Target, the N-terminal domain of thiol:disulfide interchange protein DsbD from Guyparkeria sp. SB14A: MAEAAETTGGPGETRDHVAVEARAVEGGAAIIVRLAIDEGFHINANPASEDFLVPTRVTALDGEIGPIDYPEGRPFRAEFARSAIDVYEGVIELRVPVTGGMPTRLLLDLQACDDEVCLAPDEVEVAVDQGGE

Starting design, a 72-residue minibinder: NGEEDFEEYRGELEEFFDELFEGNGYDYEVEQDEDGNVLVRIRRKDDDDDDYFELKFAPNELFSYKYYMKYR

A model of the two together, with the target as the first chain:
């Protein structure tokens, strides 16, 4: 299999380290966005800890969503950093209130970091699975 | 050619970094590694410790980062 050749030269892109799924819940009143972050990586929480870091953020490409109550991040301290930054790791879920038409697609801003460096941010589009309410 | 493209854009990138970092109380240094990746090391101006943050970009990712930060 000749897949994933782009990951052989370094840590890769942010999107290579975060799996994203979105599913309508609560009879269409909300969407649950599930982020599964690869071991050894973290993404920035919302709000991000520094002006130059890109926070995890969800926007709707269609429909209308309300304010998201982003979960509290946990402090992470890189080996060379004096200050901790707030991050998400492992599996997290975001609840996205739907305030108008149900979105069919969401856009996520993400920026992954390992213990040494932060990668370029990425914009990841995800389809909303509108299965059972 | 690709090598001259980075140098042609260096001034614009440094103006952007000056606004992003110097304007927000940070110092920064930019280096290129042997593979052409750009490393940006960032330190707070009011901190005498040698602590820093580091961003790493493949050669073509700097413009994406600039675009994102400009329109965030």
């Amino acid at each position: 299999m000749a897949e994933a050749a782009e990951t052989t030269g370094g840590p890769g892109e942010t999107r290579d380290h975060v799996a994203v799924e979105a599913r309508a819940v609560e009879g269409g009143a909300a969407i649950i966005v599930r982020l599964a972050i690869d071991e050894g990586f973290h993404i920035n929480a919302n709000p991000a800890s520094e002006d130059f870091l890109v926070p995890t953020r969800v926007t709707a490409l269609d429909g209308e969503i309300g304010p998201i109550d982003y979960p509290e991040g946990r402090p992470f301290r890189a080996e060379f950093a004096r200050s901790a930054i707030d991050v998400y790791e492992g599996v997290i879920e975001l609840r996205v209130p739907v305030t108008g038409g149900m979105p069919t697609r969401l856009l996520l801003d993400l920026q992954a970091c390992d213990d040494e460096v932060c990668l370029a941010p990425d914009e990841v589009e995800v389809a909303v699975d509108q299965g059972g309410e | 050619n690709g090598e001259e493209d980075f140098e042609e854009y260096r001034g614009e990138l440094e103006e952007f970094f000056d606004e992003l970092f110097e304007g927000n109380g940070y110092d920064y240094e930019v280096e290129q590694d042997e593979d052409g990746n750009v490393l940006v090391r960032i330190r707070r101006k009011d901190d005498d410790d040698d602590d820093y943050f580091e961003l790493k970009f493949a050669p073509n990712e700097l413009f994406s980062y600039k675009y994102y930060m400009k329109y965030r």

The site consists mostly of target loops. One, from Ser49 to Val54, presents Phe52 beside the acidic Glu50 and Asp51. Another carries Ala81, Arg82 and Ser83, and a third runs from Glu116 to Pro121, followed by Asp122 and Glu123. The starting binder surrounds target Phe52 with nonpolar and aromatic side chains, pairs its third strand with the backbone of target Cys118, and lays its second helix across target Ala120 and Pro121. All structures and outcomes here are computed predictions, with no experimental check.

Every mutation is in the binder, and each variant is built on and compared with the running best, initially the starting design.

The first variant, p.Phe53Ile, has a positive predicted effect. In the binder's third strand, Phe53 lay against target Glu50 and Phe52; isoleucine keeps Phe52 and trades the acid for target Leu53. A branched aliphatic side chain suits a strand and probably fits this nonpolar patch better. This becomes the running best.

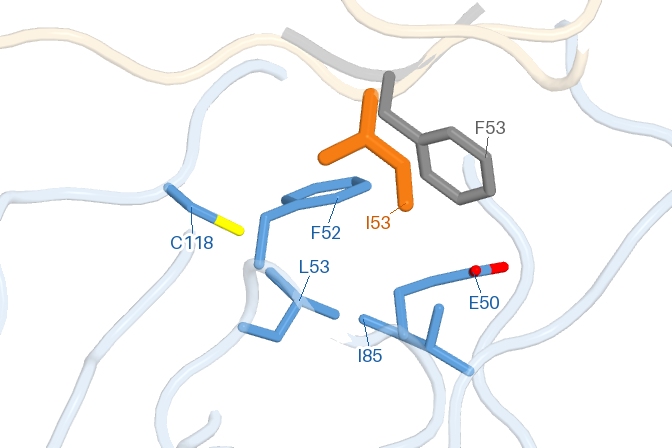
The site of p.Phe53Ile near target Glu50, Phe52 and Leu53, with the old side chain gray, the new one orange and target residues blue. Dashes in these pictures mark polar contacts in a single prediction; the description keeps to bonds found in a majority of the models.

The combination p.Tyr26Lys + p.Arg44Lys + p.Ile53Leu is expected to hurt. In the binder's first strand, Lys26 forms salt bridges with target Glu50 and Asp51 but gives up the tyrosine's contact with target Phe52. Binder Lys44 drops the arginine's salt bridge to target Glu50, and binder Leu53 exchanges target Leu53 for Ala81. The new charge pairs apparently do not cover the losses, though no single mutation can be blamed.

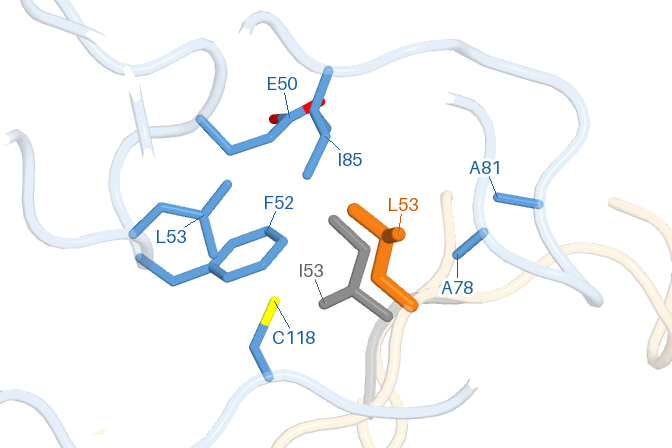
The p.Ile53Leu position with target Phe52, Leu53 and Ala81.

For p.Leu55Val, the predicted effect is negative. Binder Leu55, also in the third strand, grazes target Phe52, Leu53, Gln111 and Cys118, while the shorter valine meets only Cys118. Elsewhere, binder Asp49 and Asp51 lose contacts with target Arg82. Leucine's reach may help seat the strand.

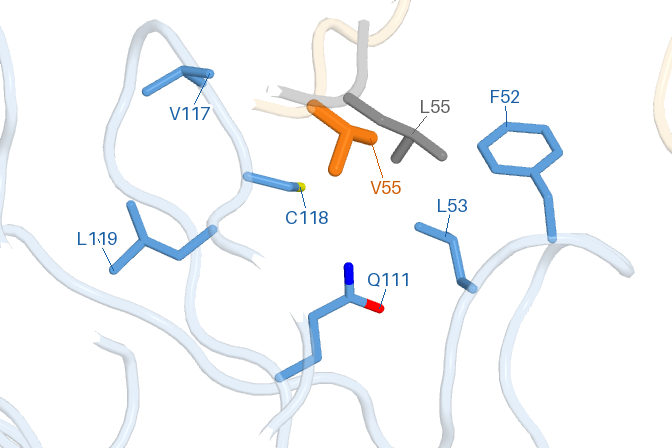
Target Phe52, Leu53, Gln111 and Cys118 around p.Leu55Val.

With p.Leu20Ile + p.Leu55Asn + p.Phe57Met, the predicted effect is strongly negative, and the binder cannot be placed reliably. Previously, Leu20 in its first helix touched target Phe52, and its Phe57 covered target Ala120. Putting a polar asparagine in the largely nonpolar surroundings of position 55 is a plausible cause, but the mutations are not separated.

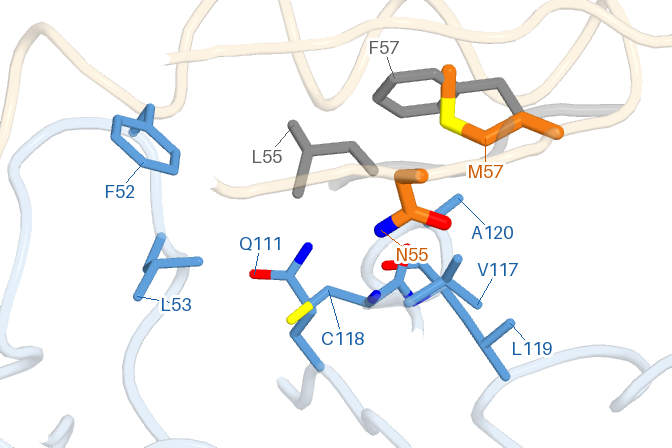
The p.Leu55Asn + p.Phe57Met positions, overlaid on the earlier pose, with target Phe52, Cys118 and Ala120.

The variant p.Arg44Asn + p.Asp51Ser + p.Tyr68Ile is expected to hurt badly, and its placement is also uncertain. It alters three polar attachments at once: binder Arg44 to target Glu50, binder Asp51 to the backbone of target Arg82 and Ser83, and binder Tyr68 to target Asp109. Their individual costs cannot be read from this.

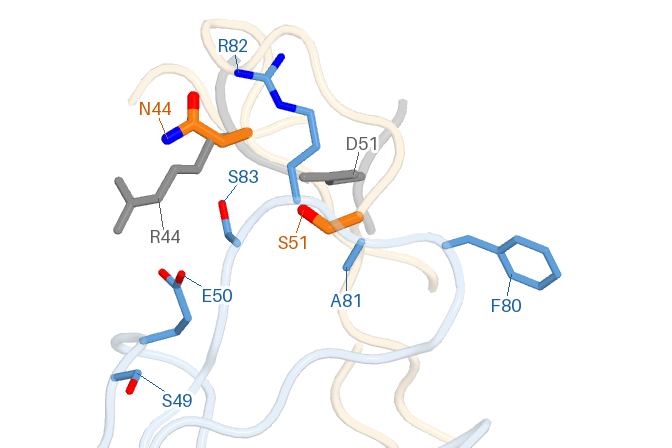
An overlay of p.Asp51Ser + p.Arg44Asn on the earlier pose, with target Glu50, Arg82 and Ser83.

A large negative effect is predicted for p.Asp47Asn + p.Asp51Ser + p.Tyr68Glu. Binder loop position 47 only brushes target Ser83 either way, and binder Ser51 retains target Arg82 and Ser83 but loses Ala81. In the second helix, Glu68 abandons the tyrosine's contacts with target Val54 and Asp109 and sits near target Glu123, where repulsion may contribute.

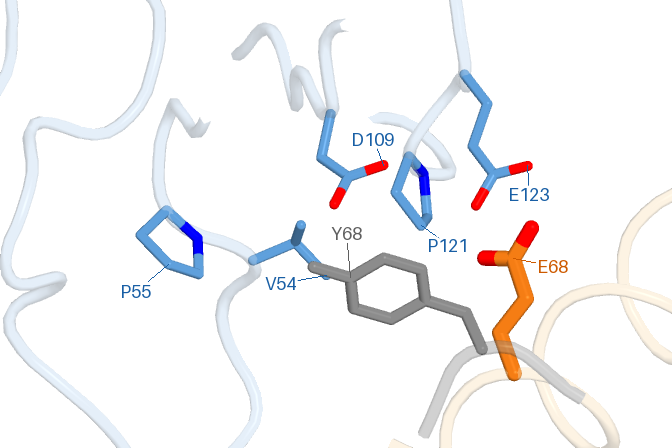
Target Val54, Asp109 and Glu123 around p.Tyr68Glu.

On its own, p.Asn37Asp is expected to hurt a great deal. Neither residue at this position in the binder's second strand holds a lasting contact with the target. Binder Asp51 loses a hydrogen bond to target Ser83, and binder Ile53 leaves target Leu53, but the contacts do not explain so large an effect.

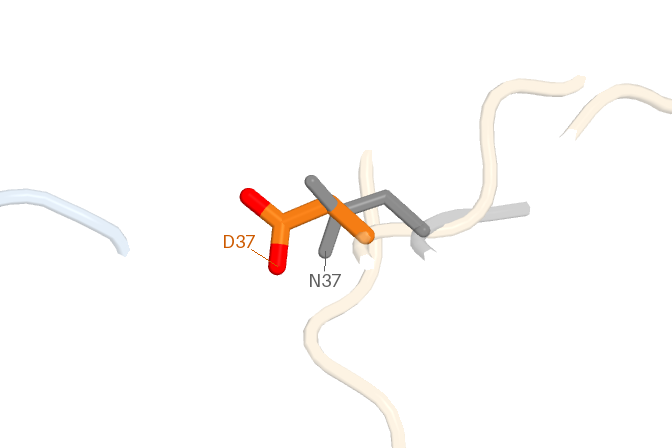
The site of p.Asn37Asp, with no target residue near enough to draw.

The variant p.Ile42Val + p.Glu54Leu + p.Ser64Lys is expected to help. Binder Val42 still touches target Phe52. Binder Leu54 keeps the backbone pairing with target Cys118 and offers target Val117 a nonpolar neighbor in place of an acid. In the second helix, where serine made no contact, Lys64 reaches target Asp122 for a salt bridge, albeit near Arg15. The credit cannot be divided, and all three enter the running best.

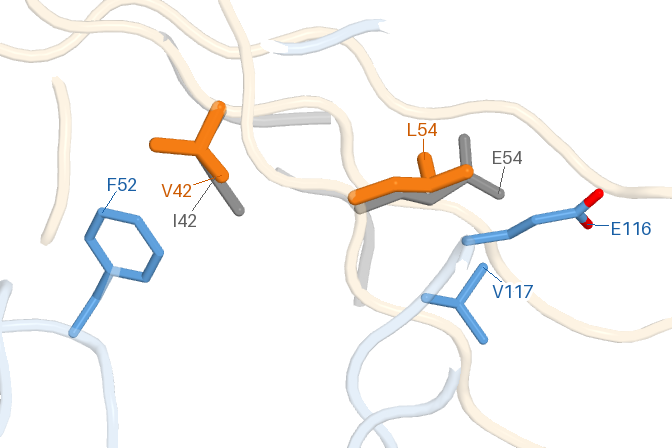
The p.Glu54Leu + p.Ile42Val positions with target Phe52, Glu116 and Val117.

Tried alone, p.Tyr68Ile has an essentially neutral predicted effect and is not kept. The binder's tyrosine now rests only against target Val54; isoleucine retains that contact and adds target Pro121, Asp122 and Glu123. An aromatic ring seems dispensable here if another sizeable hydrophobic group replaces it.

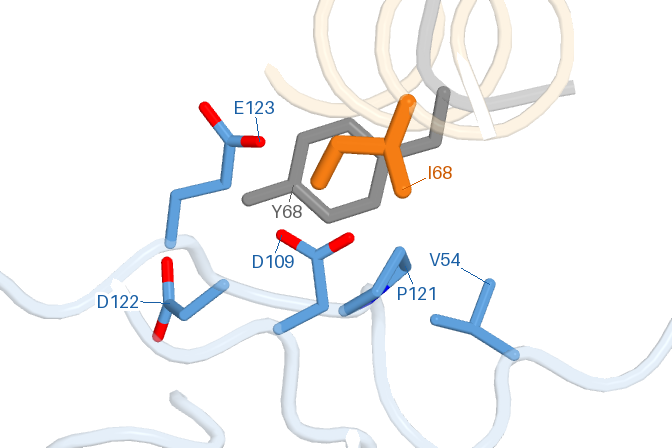
Target Val54, Pro121, Asp122 and Glu123 around p.Tyr68Ile.

The predicted effect of p.Tyr26His + p.Glu61His + p.Lys64Ala is strongly negative. Binder His26 stays against target Phe52 but lacks the hydrogen bond to target Glu50. Binder His61 hydrogen-bonds to target Glu13 while leaving Ala120, and binder Ala64 cannot pair with target Asp122. Losses at both ends of the interface may add up.

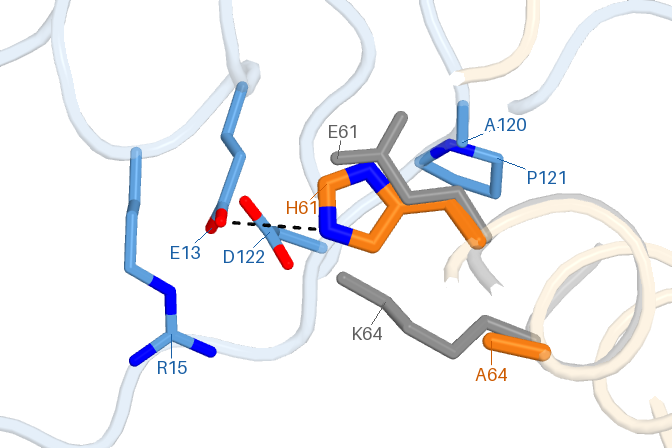
The p.Glu61His + p.Lys64Ala positions with target Glu13, Ala120 and Asp122.

Little change is predicted for p.Asp47Glu, so the running best stands. Both acids merely skim target Ser83 from the binder's loop, and the extra methylene finds no new partner.

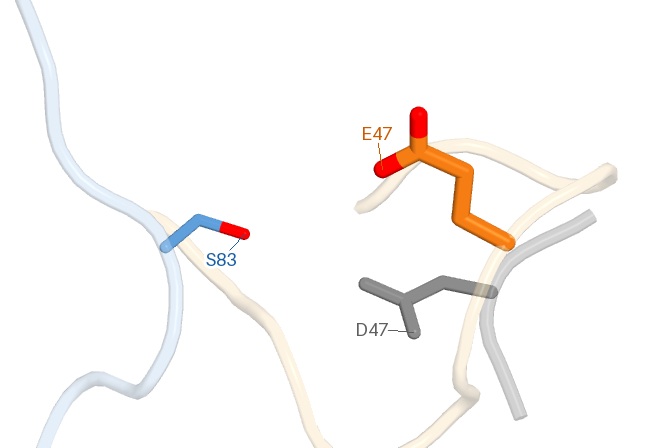
Target Ser83 beside p.Asp47Glu.

Together, p.Phe21Ile + p.Asp49Glu + p.Tyr65Gln are expected to hurt severely. The pose shifts, and all three positions disengage. Binder Phe21 had touched target Phe52, binder Asp49 had formed a salt bridge with target Arg82, and binder Tyr65 had hydrogen-bonded to the backbone of target Phe52 while lying against Pro121. Removing two aromatic supports for the same target residue may be what unseats the binder.

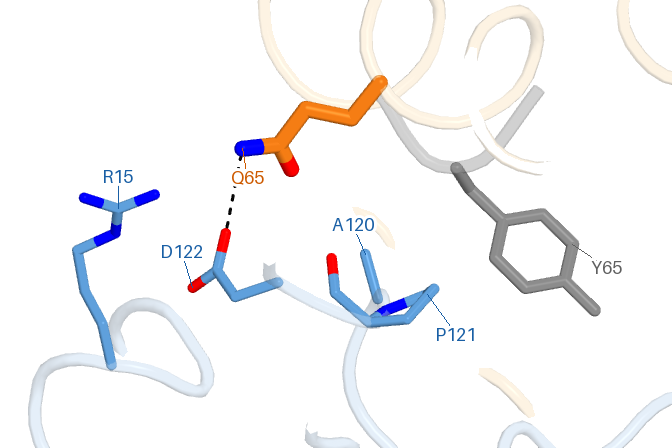
The site of p.Tyr65Gln, with the old binder laid onto the new pose, near target Ala120, Pro121 and Asp122.

For p.Tyr68Gly, the predicted effect is large and negative. Glycine leaves target Val54 uncovered, and binder Arg72 loses its hydrogen bond to the backbone of target Asp51. Since isoleucine was tolerated, the likely trouble is lost bulk, perhaps compounded by glycine's tendency to loosen a helix.

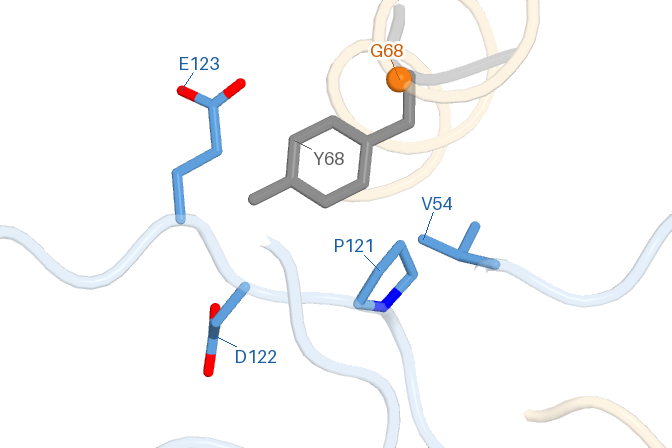
Target Val54, Pro121 and Glu123 around p.Tyr68Gly.

The mutation p.Glu61Tyr is expected to hurt. It replaces a like-charge approach to target Glu13 with a hydrogen bond, but gives up target Ala120, as histidine did. That contact may matter more than the repulsion, or rings may fit this part of the binder's second helix poorly.

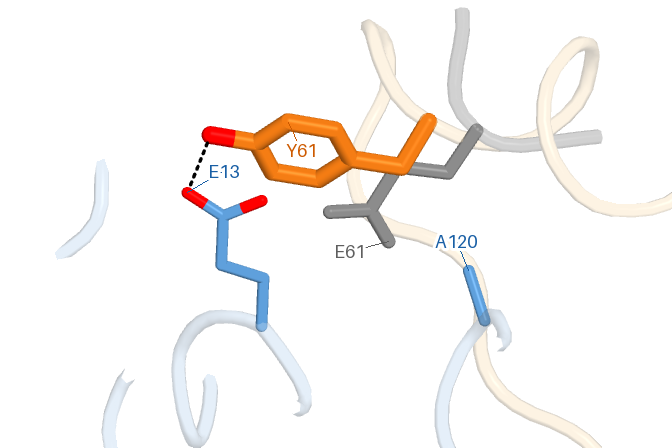
Target Glu13 and Ala120 beside p.Glu61Tyr.

With p.Lys64Gln, the prediction hardly moves, and lysine stays. Glutamine just brushes target Pro121, shedding both the salt bridge to target Asp122 and the like-charge approach to target Arg15. These may roughly cancel, so the salt bridge is unlikely to explain the earlier gain by itself.

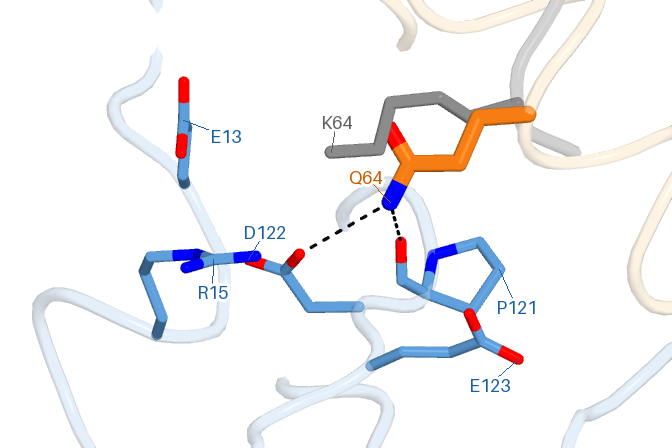
Target Arg15, Pro121 and Asp122 around p.Lys64Gln.

The predicted effect of p.Asn60Glu is negligible, and it is not adopted. Neither side chain at this position in the binder's second helix engages the target.

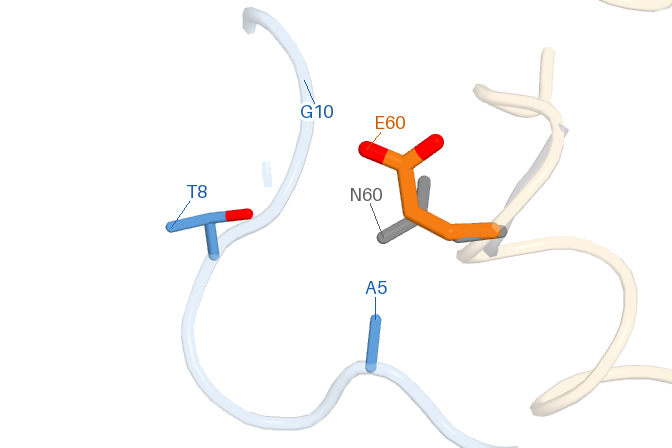
The site of p.Asn60Glu near target Ala5, Thr8 and Gly10.

A negative effect is predicted for p.Tyr52Met + p.Leu55Phe + p.Lys64Arg. Binder Met52 contacts target Glu50 and Phe52, where the tyrosine skirted target Phe80 and Ala81. Binder Phe55 adds target Leu53 and Cys118, and binder Arg64 adds a hydrogen bond to the backbone of target Pro121. However, binder Asp51 lets go of target Ala81 and Arg82, and this loop rearrangement may outweigh the additions.

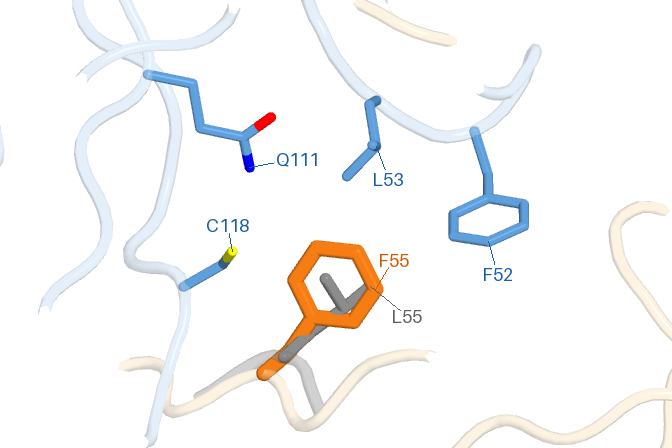
Target Phe52, Leu53 and Cys118 around p.Leu55Phe.

The variant p.Arg44His comes out about level in the prediction, so arginine remains. From the binder's second strand, histidine touches and hydrogen-bonds to target Glu50, apparently an adequate substitute for the salt bridge.

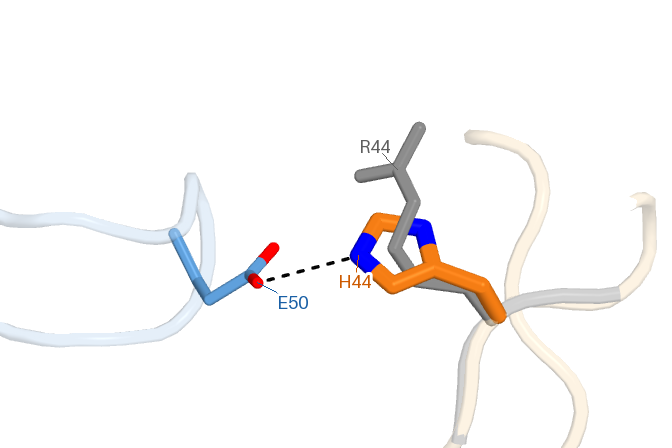
Target Glu50 beside p.Arg44His.

The mutation p.Asp51Asn is expected to help. Binder Asn51 still lies against target Ala81, Arg82 and Ser83, though without the aspartate's hydrogen bonds. Its neighbor, binder Tyr52, gains a backbone pairing with target Ala81 and a hydrogen bond to target Arg82, and binder Tyr26 bonds to the backbone of target Asp51. Removing one charge from a run of aspartates may let the binder's loop settle more comfortably. This becomes the running best.

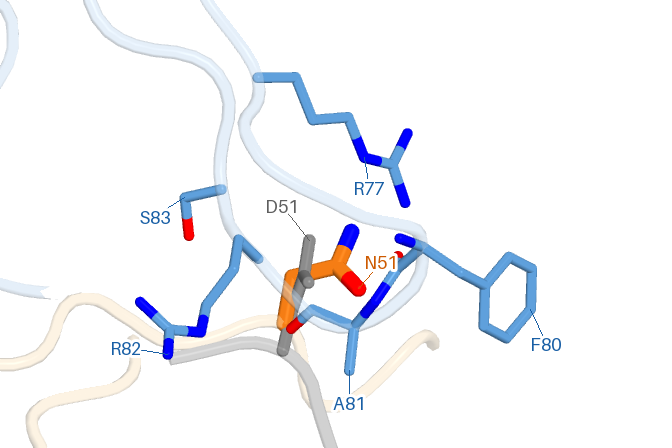
Target Ala81, Arg82 and Ser83 around p.Asp51Asn.

The best design overall therefore carries p.Ile42Val + p.Asp51Asn + p.Phe53Ile + p.Glu54Leu + p.Ser64Lys. It is predicted to be far better than the start, with a confidently modelled interface.

Final design: NGEEDFEEYRGELEEFFDELFEGNGYDYEVEQDEDGNVLVRVRRKDDDDDNYILLKFAPNELFKYKYYMKYR

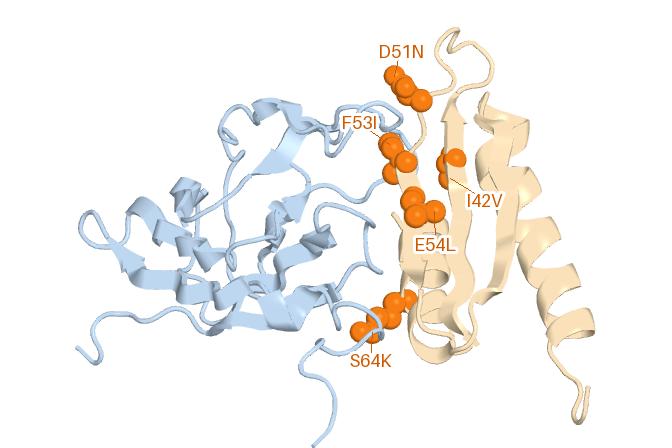
The whole final complex, with the target pale blue, the binder pale orange and side chains that differ from the start as orange spheres.

The predictions favor a binder that encloses target Phe52 with nonpolar side chains, here Leu20, Phe21, Tyr26, Val42, Ile53, Leu55 and Met69, while binder Tyr65 hydrogen-bonds to its backbone. In the third strand they prefer isoleucine to phenylalanine at 53 and leucine to valine at 55, with binder positions 54 and 56 pairing with the backbone of target Cys118 and Phe57 covering target Ala120. Target Glu50 is served by donors at binder positions 26 and 44, the latter either arginine or histidine. Against target Ala81 to Ser83, the preference is for a neutral amide at binder position 51, with Tyr52 beside it. Binder position 68 needs hydrophobic bulk, whereas 47, 60 and 64 tolerate the polar swaps tried singly.

The predictions disfavor glycine at binder position 68, tyrosine at 61 and, for unclear reasons, aspartate at 37. Combinations that strip aromatic residues from around target Phe52 also fare poorly, even when they bring new salt bridges.